# Side-chain edits at the interface of an antibody Fv and a DUF6881 protein

A single tryptophan, carried on a β-strand, distinguished the site that an antibody Fv was modelled to occupy on a bacterial DUF6881 domain-containing protein. It shared this surface with two phenylalanines and several loops rich in aspartate and glutamate. All structures and binding effects described here were predicted by computation, and none was measured experimentally.

Target sequence: MRYLKTHWHHDHPDEPVLIYSEIDADRAETRKVEVYRDGRHDWADERESTGSTFLAEVDMPDDEEFAAIAADPEFSPEWIERAEFEQAWAKARER

Starting Fv: VH: QVQLVQSGAEVKKPGASVKVSCKAFGYTSKFDIVHWVRQAPGQGLEWVGWIVLILGSTNYAQKFQGRVTMTRDTSISTAYMELSRLRSDDTAVYYCARSHLNDRSSVIWGQGTMVTVSS VL: DIQMTQSPSSVSASVGDRVTIACRASESVVKALNWYQQRPGKAPQLLIYAASFLGSGVPSRFSGSGSGTDFTLTINSLQPEDFATYYCQQLKRRSSTFGGGTKLEIK

Predicted complex (target, then binder):
């Protein structure tokens, strides 16, 4: 498992600004948290989701693709540890 | 306002290949996905596959695996779909559709490209 | 690939009616489901994404609901311009499939 934290830089008022992804060895996203400007956390896994959040339909990036994404100002990706992902996940599951 | 303009109609013989282009005009994101969707005369929509423009990564419907290749040239804002070993039931209008990887509230469609396969 | 079954294949209704259209997936797609409208001779247009969210610029008389395998599109107060064919599309993980379509005829 790898864990990706991505800042998404945009002007859309109703889209997430921060995305946390859990990624398996096959580069599939298995859990996701999206954080909005108002602090709302939506989440998805392979069985459930909240809001407009659902798991990525495309392969998640490898290291070379990560570098290409990081070079573009629209996104700021960061590989993180499991503990940071689990904190975002736990917060998203609070209701 | 983004517009997608596709290449013109094509007539092909069975066994040949066709390559359809889809050029974007206006503002686009490097993180857009281009879907390819076809529609046989009088029939419904059929998903062929997609390409993520910044990554070049693709996924194809199982039916087309091994016969379809999707590519792009980011320098001219153009995506391509090539379908090989054509047969008569590949006769359809082929659409490209473009959306952002993470903002899915808007999908822009091309005008469609008629591909006719006949002997 | 996930199979999408759409029903009915056609429906006739009057202006002002409420119409519902159903879509069923062969396995759960959670909420990864879009609805499209296609008018004759035109490319499709997005109506609903993520099962229940209106696409950009879509009138509020359109609504979507469902999760898992069973989804509905509802058109409240049917208008003459709603004469079209409607498609669902699943987008769960590395593939996509359309339903067979529902042709809406307005009397």
């Amino acid at each position: 498992m790898r864990y990706l934290k991505t800042h998404w830089h945009h002007d859309h008022p109703d889209e997430p600004v921060l995305i946390y992804s859990e990624i398996d060895a096959d580069r599939a996203e298995t859990r996701k948290v999206e954080v909005y400007r108002d602090g709302r956390h939506d989440w998805a896994d392979e069985r459930e989701s909240t809001g407009s959040t659902f798991l990525a339909e495309v392969d998640m990036p490898d290291d070379e693709e990560f570098a290409a994404i990081a070079a573009d100002p629209e996104f700021s990706p960061e590989w993180i540890e499991r503990a940071e992902f689990e904190q975002a996940w736990a917060k998203a599951r609070e209701r | 306002q983004v517009q997608l303009v596709q290449s013109g109609a094509e007539v092909k013989k069975p066994g040949a290949s066709v390559k359809v282009s889809c050029k974007a005009f206006g503002y686009t994101s490097k993180f857009d996905i281009v879907h390819w969707v076809r529609q046989a005369p009088g029939q419904g929509l059929e998903w062929v596959g997609w390409i993520v423009l910044i990554l070049g990564s693709t996924n194809y419907a199982q039916k087309f695996q091994g016969r379809v290749t999707m590519t792009r040239d980011t320098s001219i804002s153009t995506a391509y779909m090539e379908l090989s070993r054509l047969r008569s039931d590949d006769t359809a209008v082929y659409y490209c559709a473009r959306s952002h990887l993470n903002d899915r509230s808007s999908v822009i469609w091309g005008q469609g490209t008629m591909v006719t396969v006949s002997s | 690939d996930i199979q999408m079954t759409q029903s009915p294949s056609s429906v006739s209704a009057s202006v002002g009616d409420r119409v519902t259209i159903a879509c069923r997936a062969s396995e759960s797609v959670v909420k990864a489901l879009n609805w499209y409208q296609q008018r004759p001779g035109k490319a499709p247009q997005l109506l609903i994404y993520a099962a229940s969210f209106l696409g950009s610029g879509v009138p509020s008389r359109f609504s979507g609901s469902g999760s898992g395998t069973d989804f509905t599109l509802t058109i409240n107060s049917l208008q003459p311009e709603d004469f079209a064919t409607y498609y669902c599309q699943q987008l769960k993980r590395r593939s996509s499939t359309f339903g067979g379509g529902t042709k809406l005829e307005i009397k």

Heavy- and light-chain residues carry the prefixes H: and L:, while target residues have none. Numbering runs sequentially along each chain and follows no antibody scheme.

In the starting model, CDR-H3 reached from Trp8 and Phe75 to Phe54 and Glu57. CDR-H1 lay against Ile69 and the stretch from Asp72 to Phe75, and CDR-H2 covered Val58 and the helix bearing Glu65. The light chain met the loop around Phe54 and the acidic pair Asp26 and Asp59. Each candidate was made from, and compared with, the best design up to that point, termed the reference.

## H:S29N and H:F31H

The first candidate combined H:S29N and H:F31H in CDR-H1 and ranked worse than the starting Fv. H:Asn29 preserved the serine's hydrogen bond to Glu74. H:Phe31 had rested against Ile69, Asp72, Glu74 and Phe75, whereas histidine packed only with Ile69 and Phe75 and hydrogen-bonded to Asp72. A smaller, more polar ring may have suited this patch less well, although the two edits were not separated.

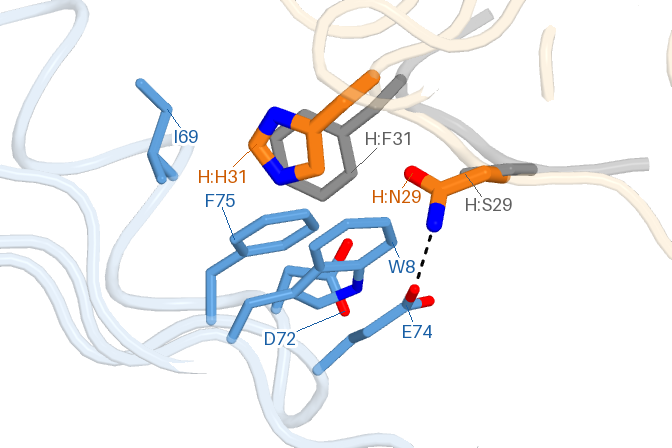
H:S29N and H:F31H near Trp8, Ile69, Asp72, Glu74 and Phe75, with old side chains in gray, new ones in orange and target residues in blue. Dashes in these pictures mark polar contacts in a single prediction; the discussion ignores those that don't recur across predictions.

## H:S57T

The CDR-H2 edit H:S57T left the ranking essentially unchanged and was not retained. The serine had no lasting contact with the target, and threonine only grazed Glu65, so an extra methyl group at this margin apparently had little to offer.

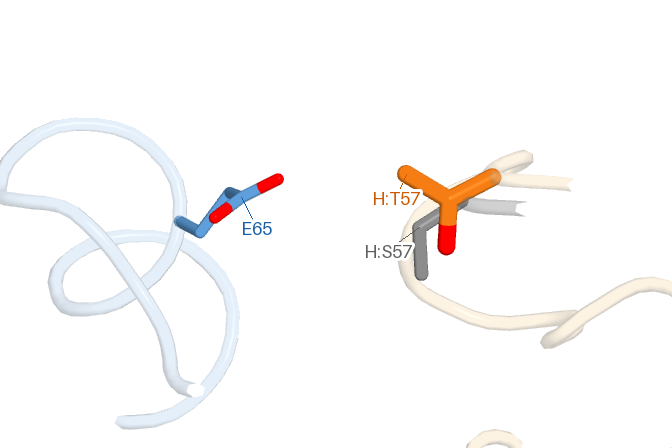
H:S57T beside Glu65 of the target.

## H:R104Y

With H:R104Y in CDR-H3, the Fv was predicted to bind worse. The arginine had lain against Phe54 and formed a salt bridge with Glu57, albeit close to the like charge of Lys32. Tyrosine touched both Phe54 and Glu57 and hydrogen-bonded to the latter, but this neutral interaction seemed a poor substitute for the ion pair.

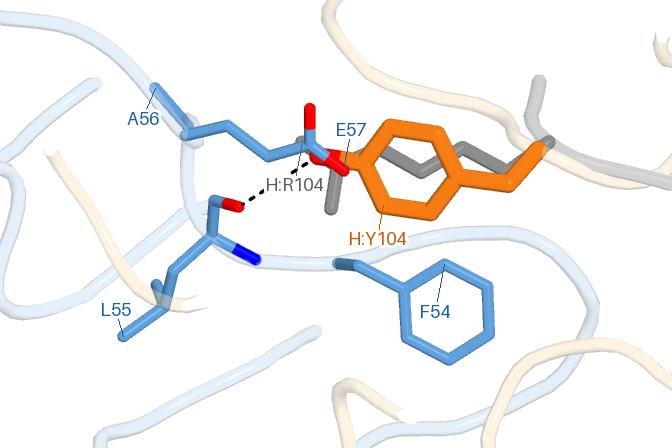
H:R104Y near Phe54, Leu55, Ala56 and Glu57, with the old binder superimposed on the new pose.

## L:K31Y

A candidate bearing L:K31Y in CDR-L1 ranked level with the reference, which was kept. Where lysine had only brushed Ser49, Gly51 and Phe54, tyrosine packed against Ser49 and Phe54 and hydrogen-bonded to the Leu55 backbone. Neighbouring contacts were redistributed, with L:Phe53 reaching Phe54 as L:Ala32 lost it, and the gains and losses may have cancelled.

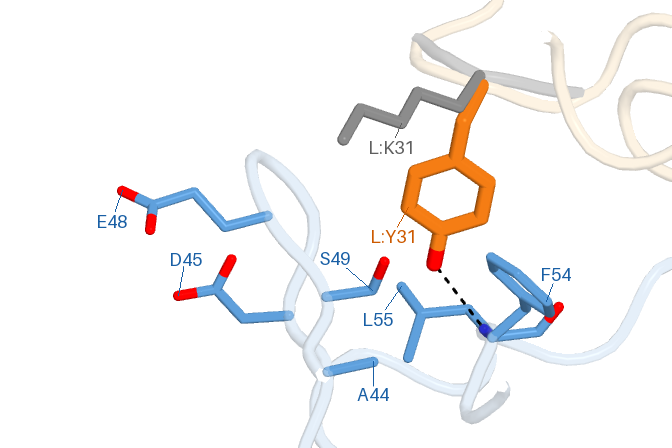
L:K31Y near Glu48, Ser49, Phe54 and Leu55, with the old binder overlaid on the new pose.

## H:V52P and L:R94P

Together, H:V52P in CDR-H2 and L:R94P in CDR-L3 gave a candidate that ranked far worse. It could not be placed reliably on the target. In the reference, H:Val52 touched Val58, while L:Arg94 formed salt bridges with Asp26 and Asp59, a hydrogen bond to the Asp26 backbone and a main-chain hydrogen bond with Glu57. Proline has neither a charge nor an amide hydrogen and could have dismantled that network, but the loss could not be assigned to either edit alone.

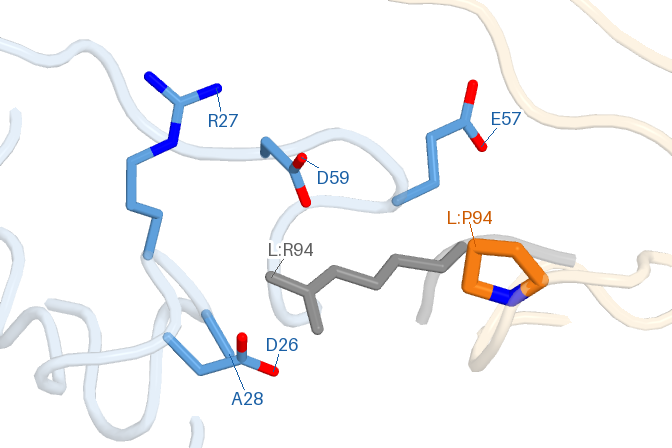
L:R94P near Asp26, Glu57 and Asp59, with the candidate superimposed on the earlier design's pose.

## L:R93E

Reversing a CDR-L3 charge with L:R93E made predicted binding far worse. No dependable pose emerged, and the arginine's modest contact with Ala28 did not account for so large an effect. One plausible cause was repulsion between the new carboxylate and the acidic surface facing this loop.

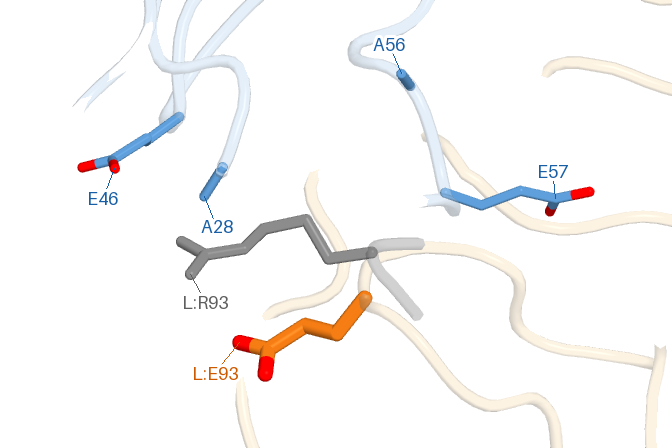
L:R93E with Ala28, Glu46, Ala56 and Glu57 of the target.

## L:R94K

The edit L:R94K, which preserved the positive charge, ranked worse. Lysine kept the salt bridge to Asp59 but lost both interactions with Asp26 and the main-chain bond to Glu57. Charge alone therefore appeared insufficient. The broad guanidinium group of arginine can donate hydrogen bonds in several directions, which probably let it span two acids.

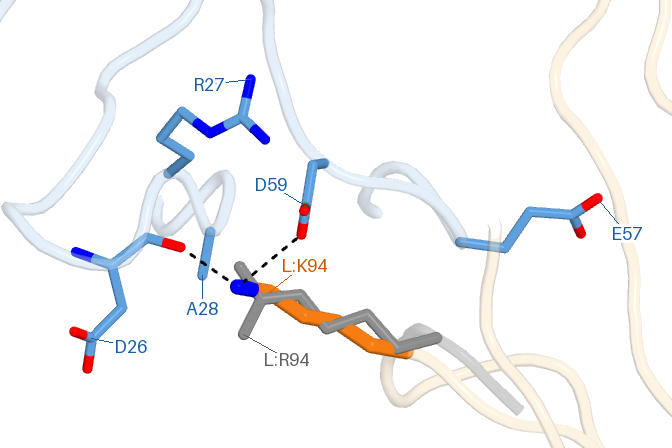
L:R94K among Asp26, Arg27, Ala28, Glu57 and Asp59.

## H:I54W

Enlarging a CDR-H2 side chain through H:I54W produced a candidate predicted to bind worse. Isoleucine had made only glancing contact with Ala68, and tryptophan settled against Ile69. Although the light chain gained contacts with Glu46 and Ser52, H:Phe31 lost Asp72 and L:Ala32 lost Phe54, suggesting that the indole was accommodated at the expense of existing packing.

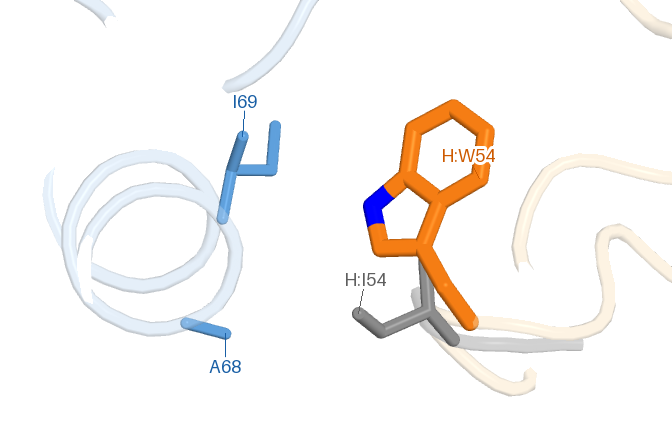
H:I54W next to Ala68 and Ile69.

## H:R104I

The H:R104I candidate ranked worse, leaving the starting Fv as the reference. Isoleucine maintained contact with Phe54 but could not pair with Glu57. The pose also shifted: some new contacts formed, but H:Phe31 parted from Ile69 and Asp72, and H:Asn102 from Trp8. As with tyrosine, removing a like charge near Lys32 seemed not to repay the loss of the salt bridge.

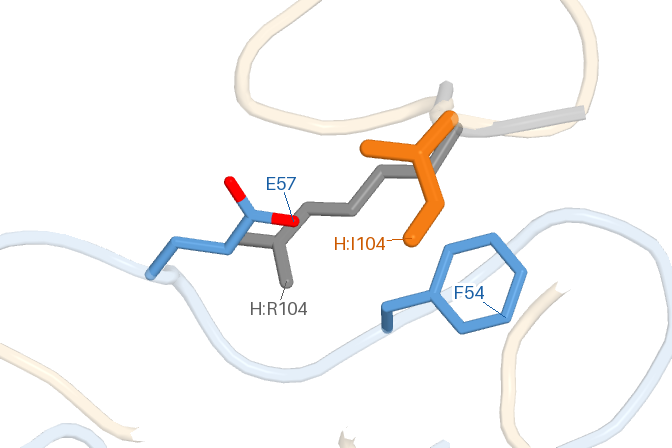
H:R104I with Phe54 and Glu57, the old binder aligned onto the new pose.

## H:D103R and H:R104Y

A candidate carrying both H:D103R and H:R104Y in CDR-H3 ranked better and became the reference. H:Asp103 had touched Trp8 while holding its negative charge close to Glu15. Arginine retained the Trp8 contact, extended to His12 and formed a salt bridge with Glu15. H:Tyr104 lay against Phe54 and Glu57 without the former ion pair. Because H:R104Y alone had ranked worse, the gain most likely came from turning repulsion into attraction at H:103.

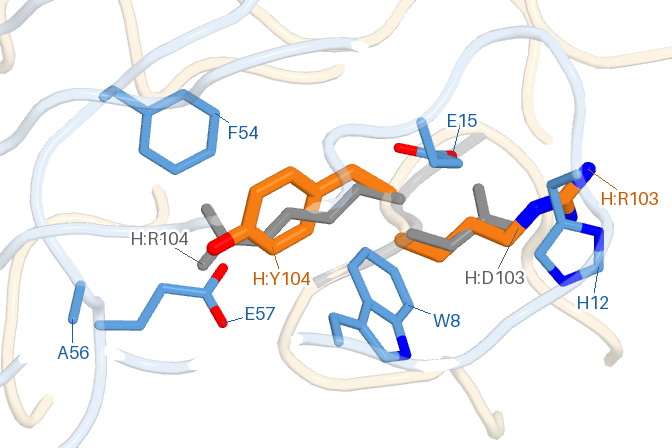
H:D103R and H:R104Y with Trp8, His12, Glu15, Phe54 and Glu57.

## H:K30L

Adding H:K30L in CDR-H1 gave an Fv predicted to bind far better, and the edit was carried forward. Lysine had formed a salt bridge with Asp72, which leucine scarcely reached. Elsewhere, H:Asn102 gained contact with Phe75 and H:Arg103 a hydrogen bond to His12. These small changes did not readily explain the size of the improvement, although a salt bridge can contribute little once the cost of desolvating its partners is paid.

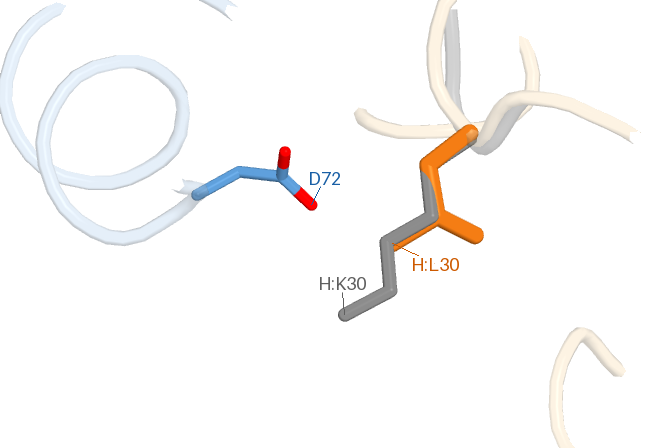
H:K30L opposite Asp72.

## L:F53Y

In CDR-L2, L:F53Y ranked worse than the new reference. Both rings lay on Gly51 and Ser52, and the only added contact was between H:Ile33 and Glu57. The contacts thus left the result unexplained, though the hydroxyl group found no hydrogen-bonding partner on the target.

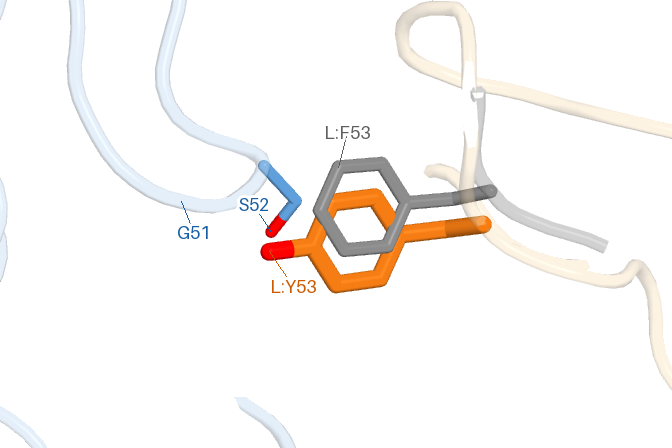
L:F53Y alongside Gly51 and Ser52.

## H:N102L

Predicted binding was about the same after the CDR-H3 edit H:N102L, so asparagine remained. Leucine kept the contacts with Trp8 and Phe75 and additionally reached Ile19. A nonpolar side chain was chemically compatible with these strand residues, but the extra packing brought no evident advantage.

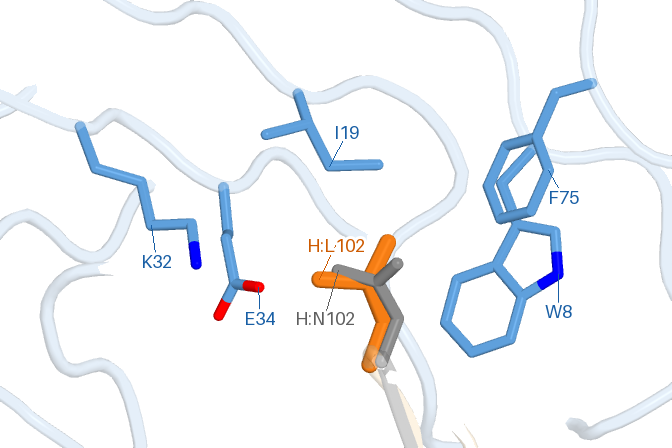
H:N102L with Trp8, Ile19, Lys32, Glu34 and Phe75.

## H:Y104K

The candidate with H:Y104K ranked better and replaced the reference. The tyrosine had by then been packing against Phe54 and hydrogen-bonding to Lys32. Lysine kept the Phe54 contact and restored the salt bridge with Glu57. Taken with the tyrosine and isoleucine results, this suggested a preference for a positive charge on a long aliphatic stem. Lysine and arginine were not compared in the same background.

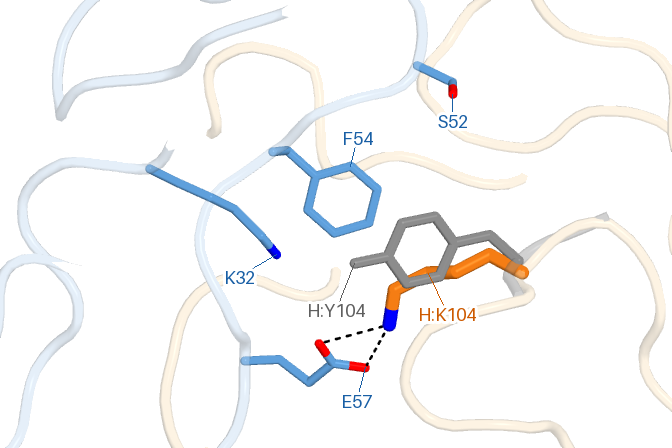
H:Y104K among Lys32, Ser52, Phe54 and Glu57.

## H:L30T and H:N102V

Pairing H:L30T with H:N102V made no appreciable difference to the ranking, and neither edit was adopted. Threonine hydrogen-bonded to Asp72, which leucine had only skimmed, and valine added Ile19 to the contacts with Trp8 and Phe75. Both positions appeared to tolerate these uncharged side chains, though opposing effects could not be excluded.

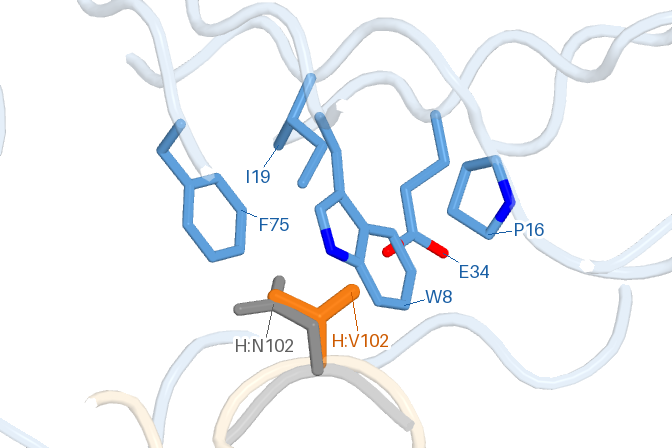
H:N102V with Trp8, Pro16, Ile19, Glu34 and Phe75.

## H:L55V

The CDR-H2 edit H:L55V ranked on a par with the reference, which stayed in place. Valine met Glu65 as leucine had, so the shorter side chain seemed sufficient for this contact with the helix.

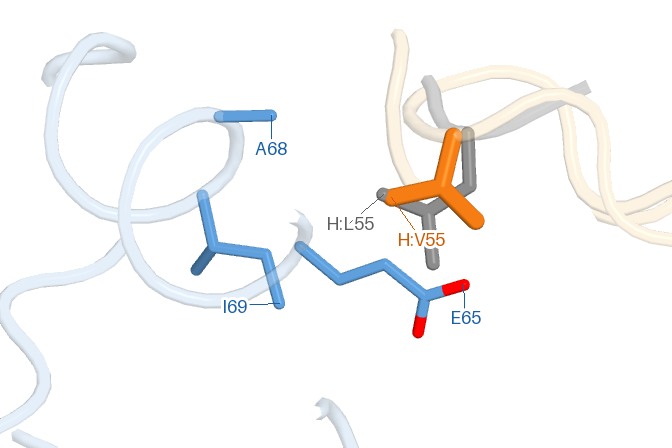
H:L55V near Glu65, Ala68 and Ile69.

## The design carrying H:K30L, H:D103R and H:R104K

The best design overall differed from the starting Fv by H:K30L, H:D103R and H:R104K, the last reached by way of tyrosine. It ranked far better than the start, and its interface was modelled with confidence.

Final Fv: VH: QVQLVQSGAEVKKPGASVKVSCKAFGYTSLFDIVHWVRQAPGQGLEWVGWIVLILGSTNYAQKFQGRVTMTRDTSISTAYMELSRLRSDDTAVYYCARSHLNRKSSVIWGQGTMVTVSS VL: DIQMTQSPSSVSASVGDRVTIACRASESVVKALNWYQQRPGKAPQLLIYAASFLGSGVPSRFSGSGSGTDFTLTINSLQPEDFATYYCQQLKRRSSTFGGGTKLEIK

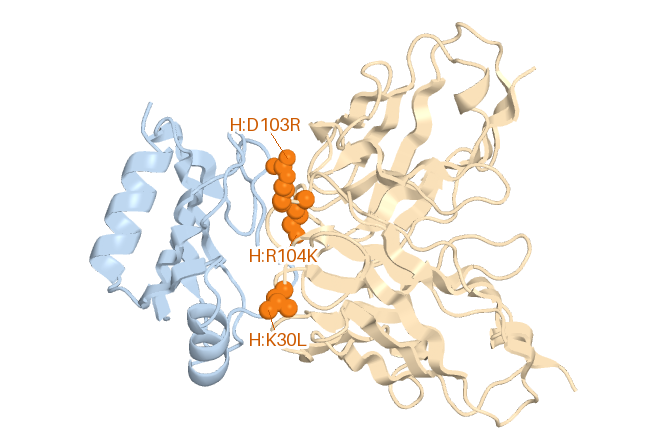
The whole final complex, with the target in pale blue, the binder in pale orange and side chains that differ from the start as orange spheres.

## What the target asked of a binder

The predictions favored positive side chains at particular acidic sites. In CDR-H3, H:Arg103 lay against Trp8 and His12 and, in the final model, paired with both Asp14 and Glu15, while H:Lys104 combined packing on Phe54 with a salt bridge to Glu57. In CDR-L3, arginine was preferred at L:93 and L:94, both of which ultimately engaged Asp26 and Asp59. The preference did not extend to H:30, where leucine ranked far better than a lysine paired with Asp72.

Nonpolar and aromatic contacts completed the interface. Phenylalanine was favored over tyrosine at L:53 and, less certainly, over histidine at H:31. H:Trp50, H:Val52 and H:Leu101 covered Val58, and H:His100 met Trp8 and Phe75, although their individual contributions were not tested. The edits at H:55, H:57, H:102 and L:31 changed little, even when they added contacts.

The predictions argued against acidic residues at H:103 or L:93, uncharged residues at H:104, lysine at L:94, tryptophan at H:54, and the pair of prolines at H:52 and L:94. They favored a binder that preserved its aromatic packing and directed long, basic side chains from both CDR3 loops toward Glu15, Glu57, Asp26 and Asp59.